# Designing a minibinder against a sigma-70 region 4 protein

The target is an RNA polymerase sigma-70 region 4 domain-containing protein from Streptomycetaceae: MGTPGRTPGRTPGRQRRAVAGTRRDAEFAAFVAGAGGRLLHSALLLTGDRAAAERLLTAALARLYADWQHLLDGDDPYDRARTELFVRYAYRPWRRLRGGALDGLSARERLIITMRYFEGIGEEQTAALLGMGVERVGEIAAHSGARLRSRPARVGPRAARSRSRSRTASAVGR

The starting binder has 81 residues: MDLAELLLSGKATDEELKKAFKEFVKGFSSEYPDIDEKKLLKKLEEAVKEKNPKKAIIKLAKTLVKFLFKFMGYDDDFDDD

Predicted starting complex, target first:
């Protein structure tokens, strides 16, 4: 008899029972439920567009799901998903990125800002993942951050309306 | 056999798929107690009727991302036609 209802998103990559059947599906679903929101936020920062963020995150999660049976005790599924998301973003030929909280930044600038300031990844780890020099990562992060702080707040194309949280008349104004 | 193995085999019976989907939904609904499990199960079943296993996995992931958009409050238009 298992212990259902615990915070499954905290340990999905560390539960490594080699069990055939649907257990791996339950682990993946719990992982997405617990960690998917943070990954989605990264995808929105990177792309600035909901449709593009959906496509990017969908591709990353589909890859993670296809590889789920290969995760071992040492693997962190969040790190694997995050890396897949960032790598897919980095190697796509993005033409022009507009919108979102990072509007005006290039694809590389958005990636470095998201890794450094949203995910809190250190400069050395960021540089290693992107195949860049550490000093260059720091320069881009500082420059891009200064640009964001010096402009009017453009947090997304519209202010997010928390319809599911707003039980007041604010939803009526639509 | 997990859902990915069932889909890639191309030989899963309807009963095997239904069992795998129910377990899948239990994992997701434990984090979102207000979720309509029946609606999520139906959308997942529709996604995997795709006979190409790779497309079925992509549709499954897309369905989960759409639910994430809804539950994170980023887009209440998931239910718009």
């Amino acid at each position: 008899m298992g212990t259902p209802g615990r915070t499954p998103g905290r340990t999905p990559g560390r539960q490594r029972r080699a069990v055939a059947g649907t257990r791996r599906d339950a682990e993946f679903a719990a992982f997405v439920a617990g960690a998917g929101g943070r990954l989605l936020h990264s995808a929105l920062l990177l792309t600035g567009d909901r449709a593009a963020a959906e496509r990017l995150l969908t591709a990353a999660l589909a890859r993670l799901y296809a590889d789920w049976q290969h995760l071992l005790d040492g693997d962190d599924p969040y790190d694997r998903a995050r890396t897949e998301l960032f790598v897919r973003y980095a190697y796509r030929p993005w033409r022009r990125l507009r919108g979102g909280a990072l509007d005006g930044l290039s694809a590389r600038e958005r990636l470095i800002i998201t890794m450094r300031y949203f995910e809190g990844i250190g400069e050395e780890q960021t540089a290693a993942l992107l195949g860049m020099g550490v000093e260059r990562v720091g320069e881009i992060a500082a420059h891009s951050g200064a640009r964001l702080r010096s402009r009017p707040a453009r947090v997304g194309p519209r202010a997010a309306r928390s319809r599911s949280r707003s039980r007041t008349a604010s939803a009526v104004g639509r | 056999m997990d859902l990915a193995e069932l889909l890639l085999s191309g030989k899963a019976t309807d009963e095997e798929l239904k069992k795998a989907f129910k377990e899948f939904v239990k994992g997701f609904s434990s984090e979102y107690p207000d979720i309509d499990e029946k609606k999520l199960l139906k959308k997942l079943e529709e996604a995997v009727k795709e006979k190409n296993p790779k497309k079925a996995i992509i549709k499954l992931a897309k369905t989960l991302v759409k639910f994430l958009f809804k539950f994170m409050g980023y887009d209440d238009d998931f239910d718009d036609d």

The site is helical. The target's F28, V32, L40, L57, L61 and Y65 offer nonpolar surface among several alanines and glycines, with charge at D25, R50 and E54. The binder covers it mainly with helices 2 and 4. All structures and effects on binding here are a computer model's estimates, not measurements. Each trial mutates the parent sequence, meaning the best design so far.

## The face of helix 2

The binder's E31 lies against the target's A33 and G34. If you try E31L, what outcome do you anticipate? Essentially no change in predicted binding, and the mutation is not kept. Leucine finds no lasting contact, the binder shifts, and its K66 loses a salt bridge to target E54.

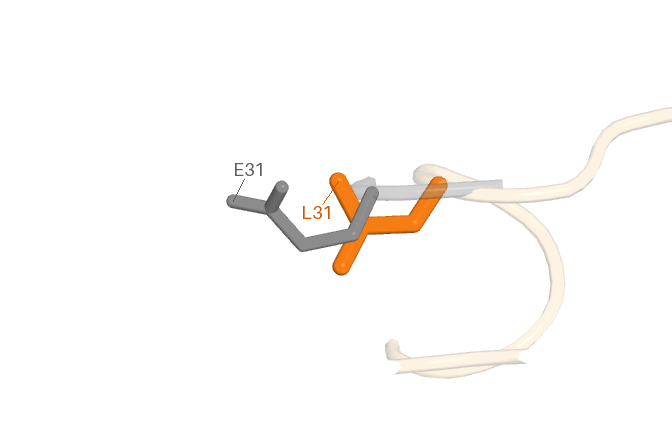
E31L, with the old binder laid onto the new pose, the old side chain gray and the new one orange; target residues, blue in other close-ups, are too distant to appear. The close-ups each come from a single predicted structure, whose polar contacts are dashed; the discussion ignores those that don't recur across predictions.

Binder F24 rests on the target's D25, F28 and A29. Should we expect F24R to leave binding intact, or change it? The prediction is a change, much for the worse. The binder can no longer be placed reliably. Arginine might seem a partner for D25, but putting its charge against F28 and A29 probably costs too much.

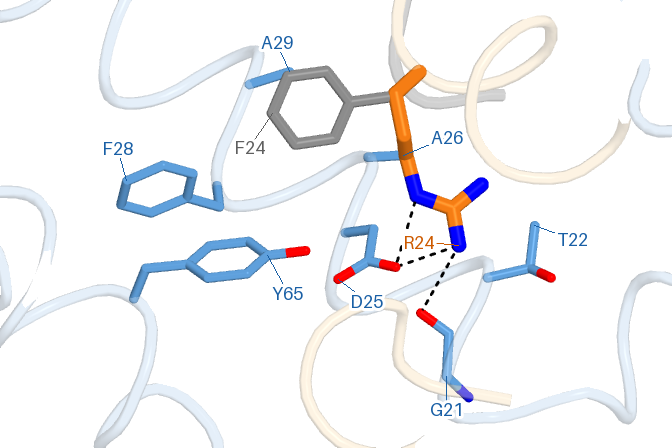
F24R among target residues including D25, F28, A29 and Y65.

One turn along, the binder's own F28 covers target A29, V32 and A33. Is F28S likely to harm binding? Yes, it is predicted to be harmful. The arrangement of the complex becomes uncertain, presumably because a small, polar serine cannot cover this nonpolar patch.

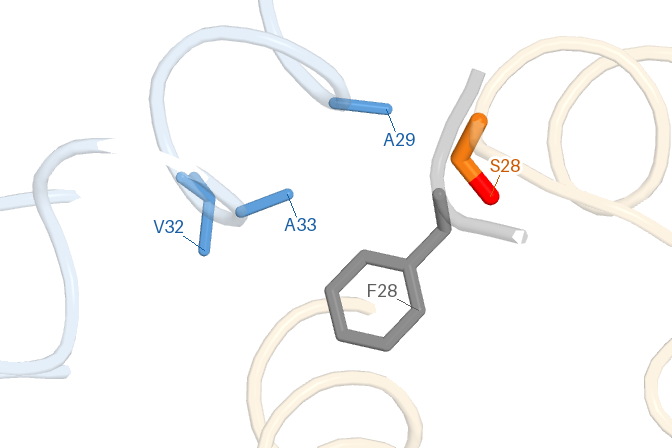
Binder F28S beside target A29, V32 and A33.

## Along helix 4

Binder A61 nestles among target T58, L61 and A62. What would you anticipate from A61G? A decline in predicted binding, with no dependable placement of the binder. Glycine removes the methyl group and tends to loosen helices, and either effect could be responsible.

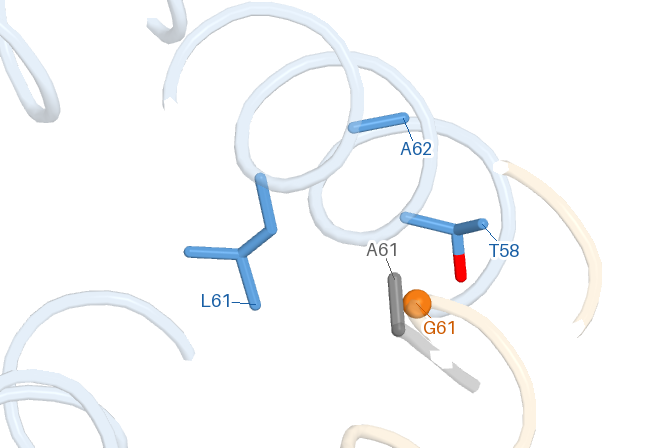
A61G with target T58, L61 and A62.

Next door, binder K62 leans on target E54. Does K62H leave binding intact, or change it? Modelled binding stays intact. Histidine hydrogen-bonds to E54 and reaches target T58, while binder K66 loses its salt bridge to E54. The gain and loss may cancel, and the parent sequence keeps lysine.

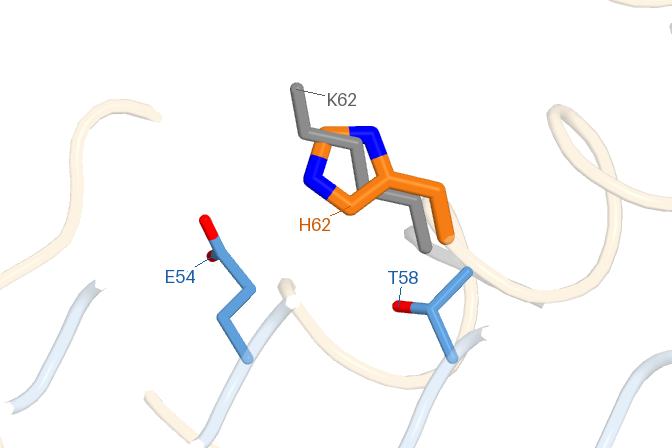
K62H beside target E54 and T58.

Binder F69 touches target L40, L44, R50 and E54. Is F69M likely to be harmful? No, it is predicted to be beneficial, and it enters the parent sequence. Methionine keeps all those partners but L44, and binder Y74 gains contact with R50. A flexible nonpolar chain may fit this corner more easily than a rigid ring.

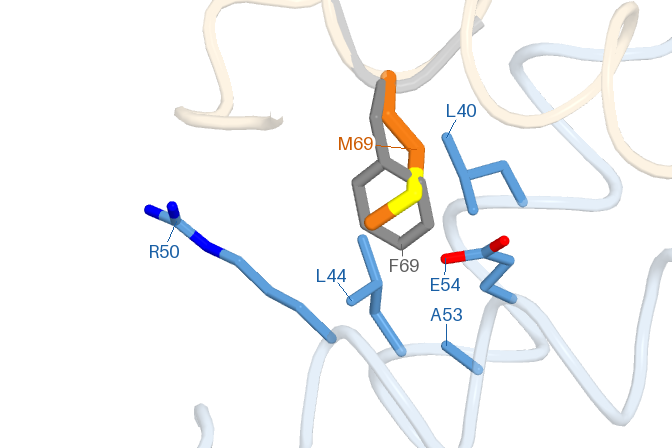
F69M among target L40, L44, R50, A53 and E54.

## Where both helices meet the target

With M69 in place, binder F28 lies on target V32 and A33. If you try F28V, what do you anticipate? A decline in computed binding. Valine touches only target A29, and although binder L60 gains a contact, binder D2, E31 and I57 each lose an interaction. Taken with serine, this suggests that the position needs size as well as nonpolar character.

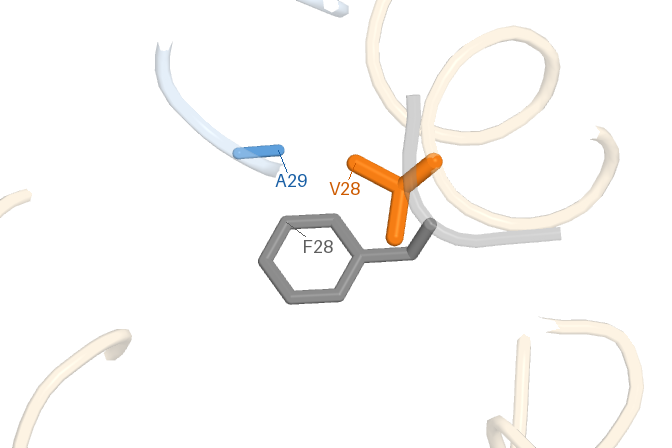
Binder F28V near target A29, with the old binder laid onto the new pose.

Binder L60, in helix 4, has no consistent target contact in the parent sequence. Should we expect L60R to leave binding intact? No, predicted binding becomes far worse. Arginine only grazes target Y65, binder D2 gains target Q69, and binder E31 loses target G34. These small shifts hardly explain the drop; perhaps leucine supports the binder's own fold.

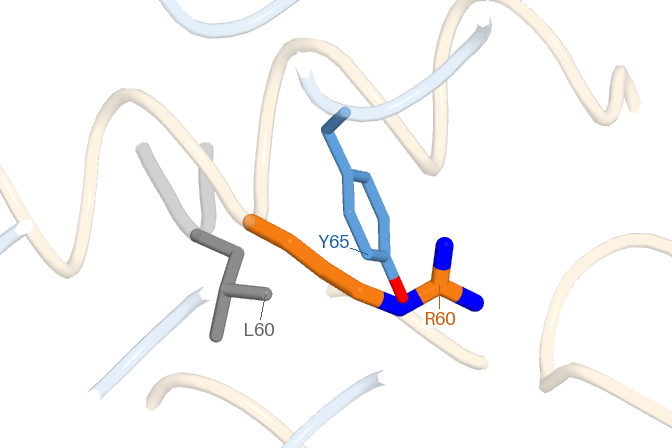
L60R near target Y65.

Binder L64 meets target V32. Is L64W likely to harm binding? Yes, and the predicted harm is large. No trustworthy structure of the complex emerges. Tryptophan is plausibly too bulky for the space that leucine fills.

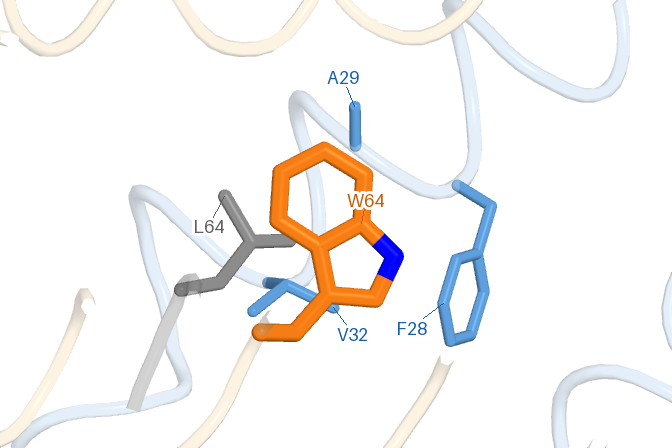
L64W with target F28, A29 and V32.

Back on helix 2, binder E23 touches target T22. What outcome would you anticipate from E23A? A large improvement in predicted binding, so it joins F69M in the parent sequence. Alanine contacts target T22 and A26. Elsewhere, binder L68 gains target G37, while binder F28 and A61 lose target V32 and T58, respectively. Removing a negative charge near target D25 may help, as may alanine's small size and preference for helices.

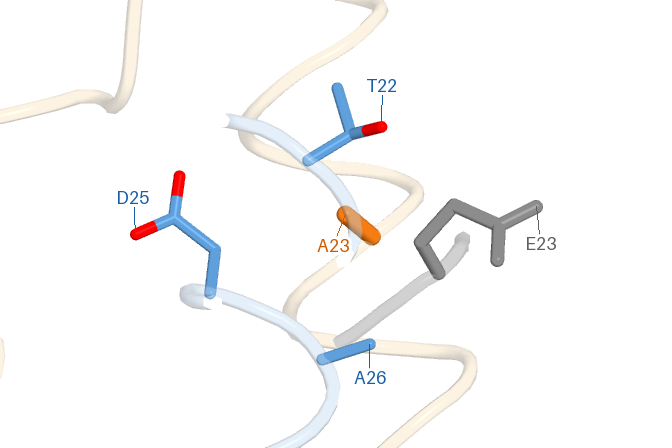
E23A beside target T22, D25 and A26.

## The branched side chains of helix 4

Binder I58 only brushes target T58 and A62. Will I58N leave binding intact, or change it? The model has it changing for the worse. Asparagine makes the same faint contacts, so these offer no explanation. Its polarity or weaker tendency to form helices might unsettle the binder.

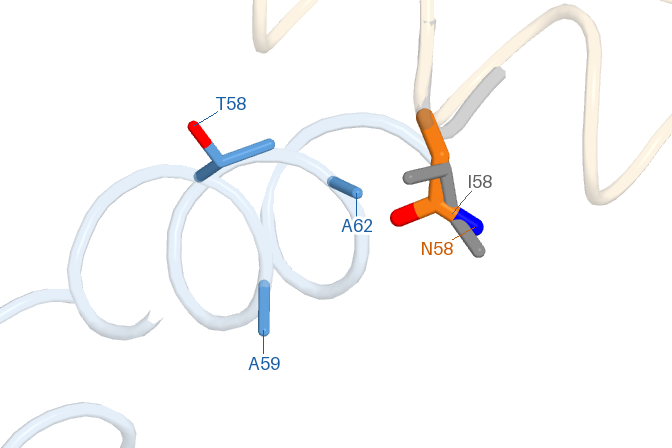
I58N near target T58, A59 and A62.

Binder I57 sits against target A62 and Y65. Is I57V likely to be harmful? Yes, predicted binding falls sharply. Valine reaches the same partners, so the contacts alone do not account for it. The missing carbon may leave a gap at the interface or inside the binder.

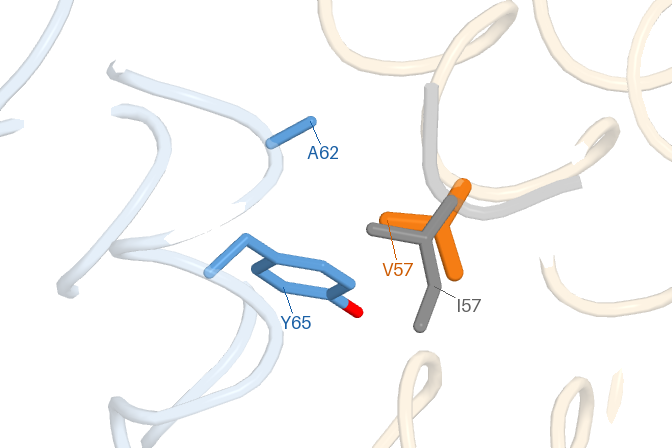
I57V with target A62 and Y65.

Binder L64 now contacts both F28 and V32 of the target. If you try L64Y, what do you anticipate? A steep decline in predicted binding. Tyrosine keeps V32 but loses F28. Binder A61 and V65 gain target T58, while binder L68 leaves target G37. As with tryptophan, a large aromatic ring seems to fit poorly here.

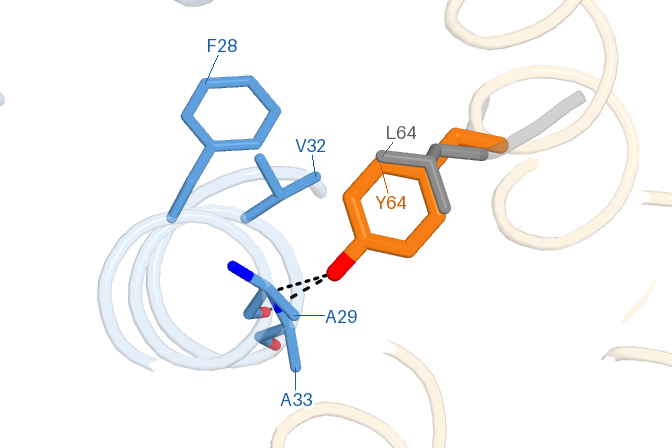
L64Y among target F28, A29, V32 and A33.

## The polar rim

Binder D2, in the N-terminal loop, touches target G21, hydrogen-bonds to target Q69 and lies close to the like charge of target D25. Should we expect D2T to change binding? Yes, for the better according to the prediction, and it is carried forward. Threonine rests against G21, D25 and Q69. Binder M1 gains a backbone hydrogen bond with target R17, and binder E16 a salt bridge with target R14. Relieving the repulsion probably lets this end settle closer.

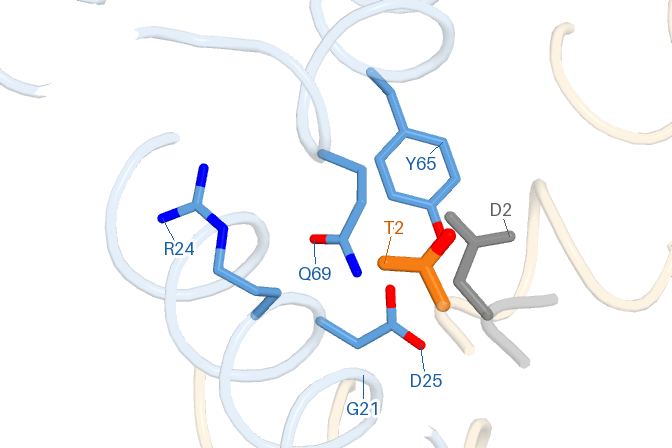
D2T with target G21, R24, D25, Y65 and Q69.

Binder K62 now just skims target E54 and T58. Is K62R likely to harm binding? No, it is predicted to be neutral, and lysine stays. Arginine forms a salt bridge with E54, but such a pair may gain little over each charge's interactions with water.

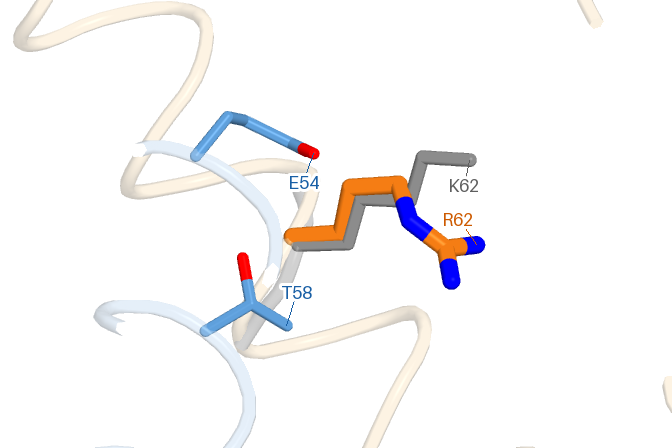
K62R beside target E54 and T58.

Binder T2 lies against target G21, D25 and Q69. What would you anticipate from T2F? A decline in modelled binding. Phenylalanine retains only G21, and the backbone hydrogen bonds linking binder M1 to target R17 and binder Y74 to target R50 disappear. Being uncharged is apparently not enough, and the position may also need a compact or polar side chain.

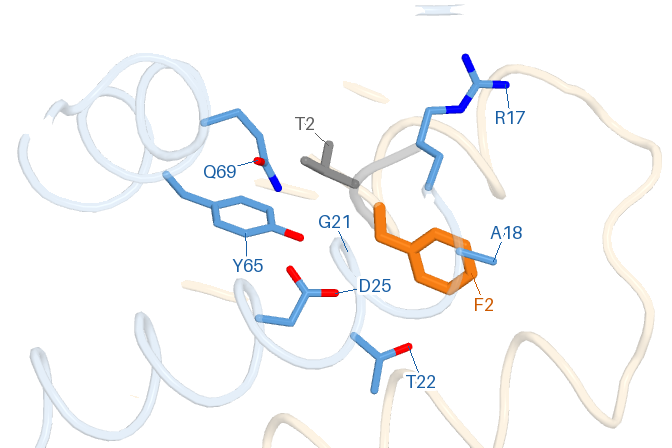
T2F among target residues including R17, G21, D25 and Q69.

## What this target wants from a binder

The best design carries D2T, E23A and F69M, and is predicted to bind far better than the starting binder, through a confidently modelled interface: MTLAELLLSGKATDEELKKAFKAFVKGFSSEYPDIDEKKLLKKLEEAVKEKNPKKAIIKLAKTLVKFLMKFMGYDDDFDDD

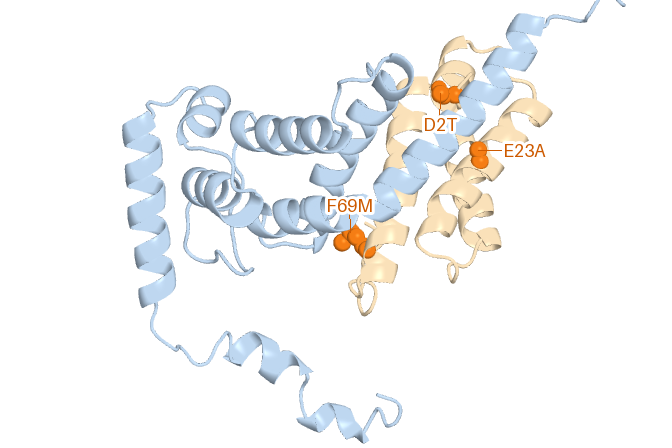
The final complex, with the target pale blue, the binder pale orange and the side chains changed by D2T, E23A and F69M as orange spheres.

The predictions favor a closely fitted nonpolar center. On helix 2, that means the binder's aromatic F24 and F28, lying along the target from D25 to A33. On helix 4, it means isoleucine at 57 and alanine at 61 against target A62, leucine at 64 against target F28 and V32, and flexible methionine at 69 against target L40. Binder I58 and L60 also seem best kept nonpolar, although they hardly meet the target.

Near target D25, the predictions favor small, uncharged residues, with threonine at binder position 2 and alanine at 23. New polar bonds from position 62 to target E54 bring no clear computed gain. The changes to avoid, by these predictions, are arginine at binder positions 24 and 60, aromatic rings at 2 and 64, asparagine at 58, and smaller side chains at 28, 57 and 61.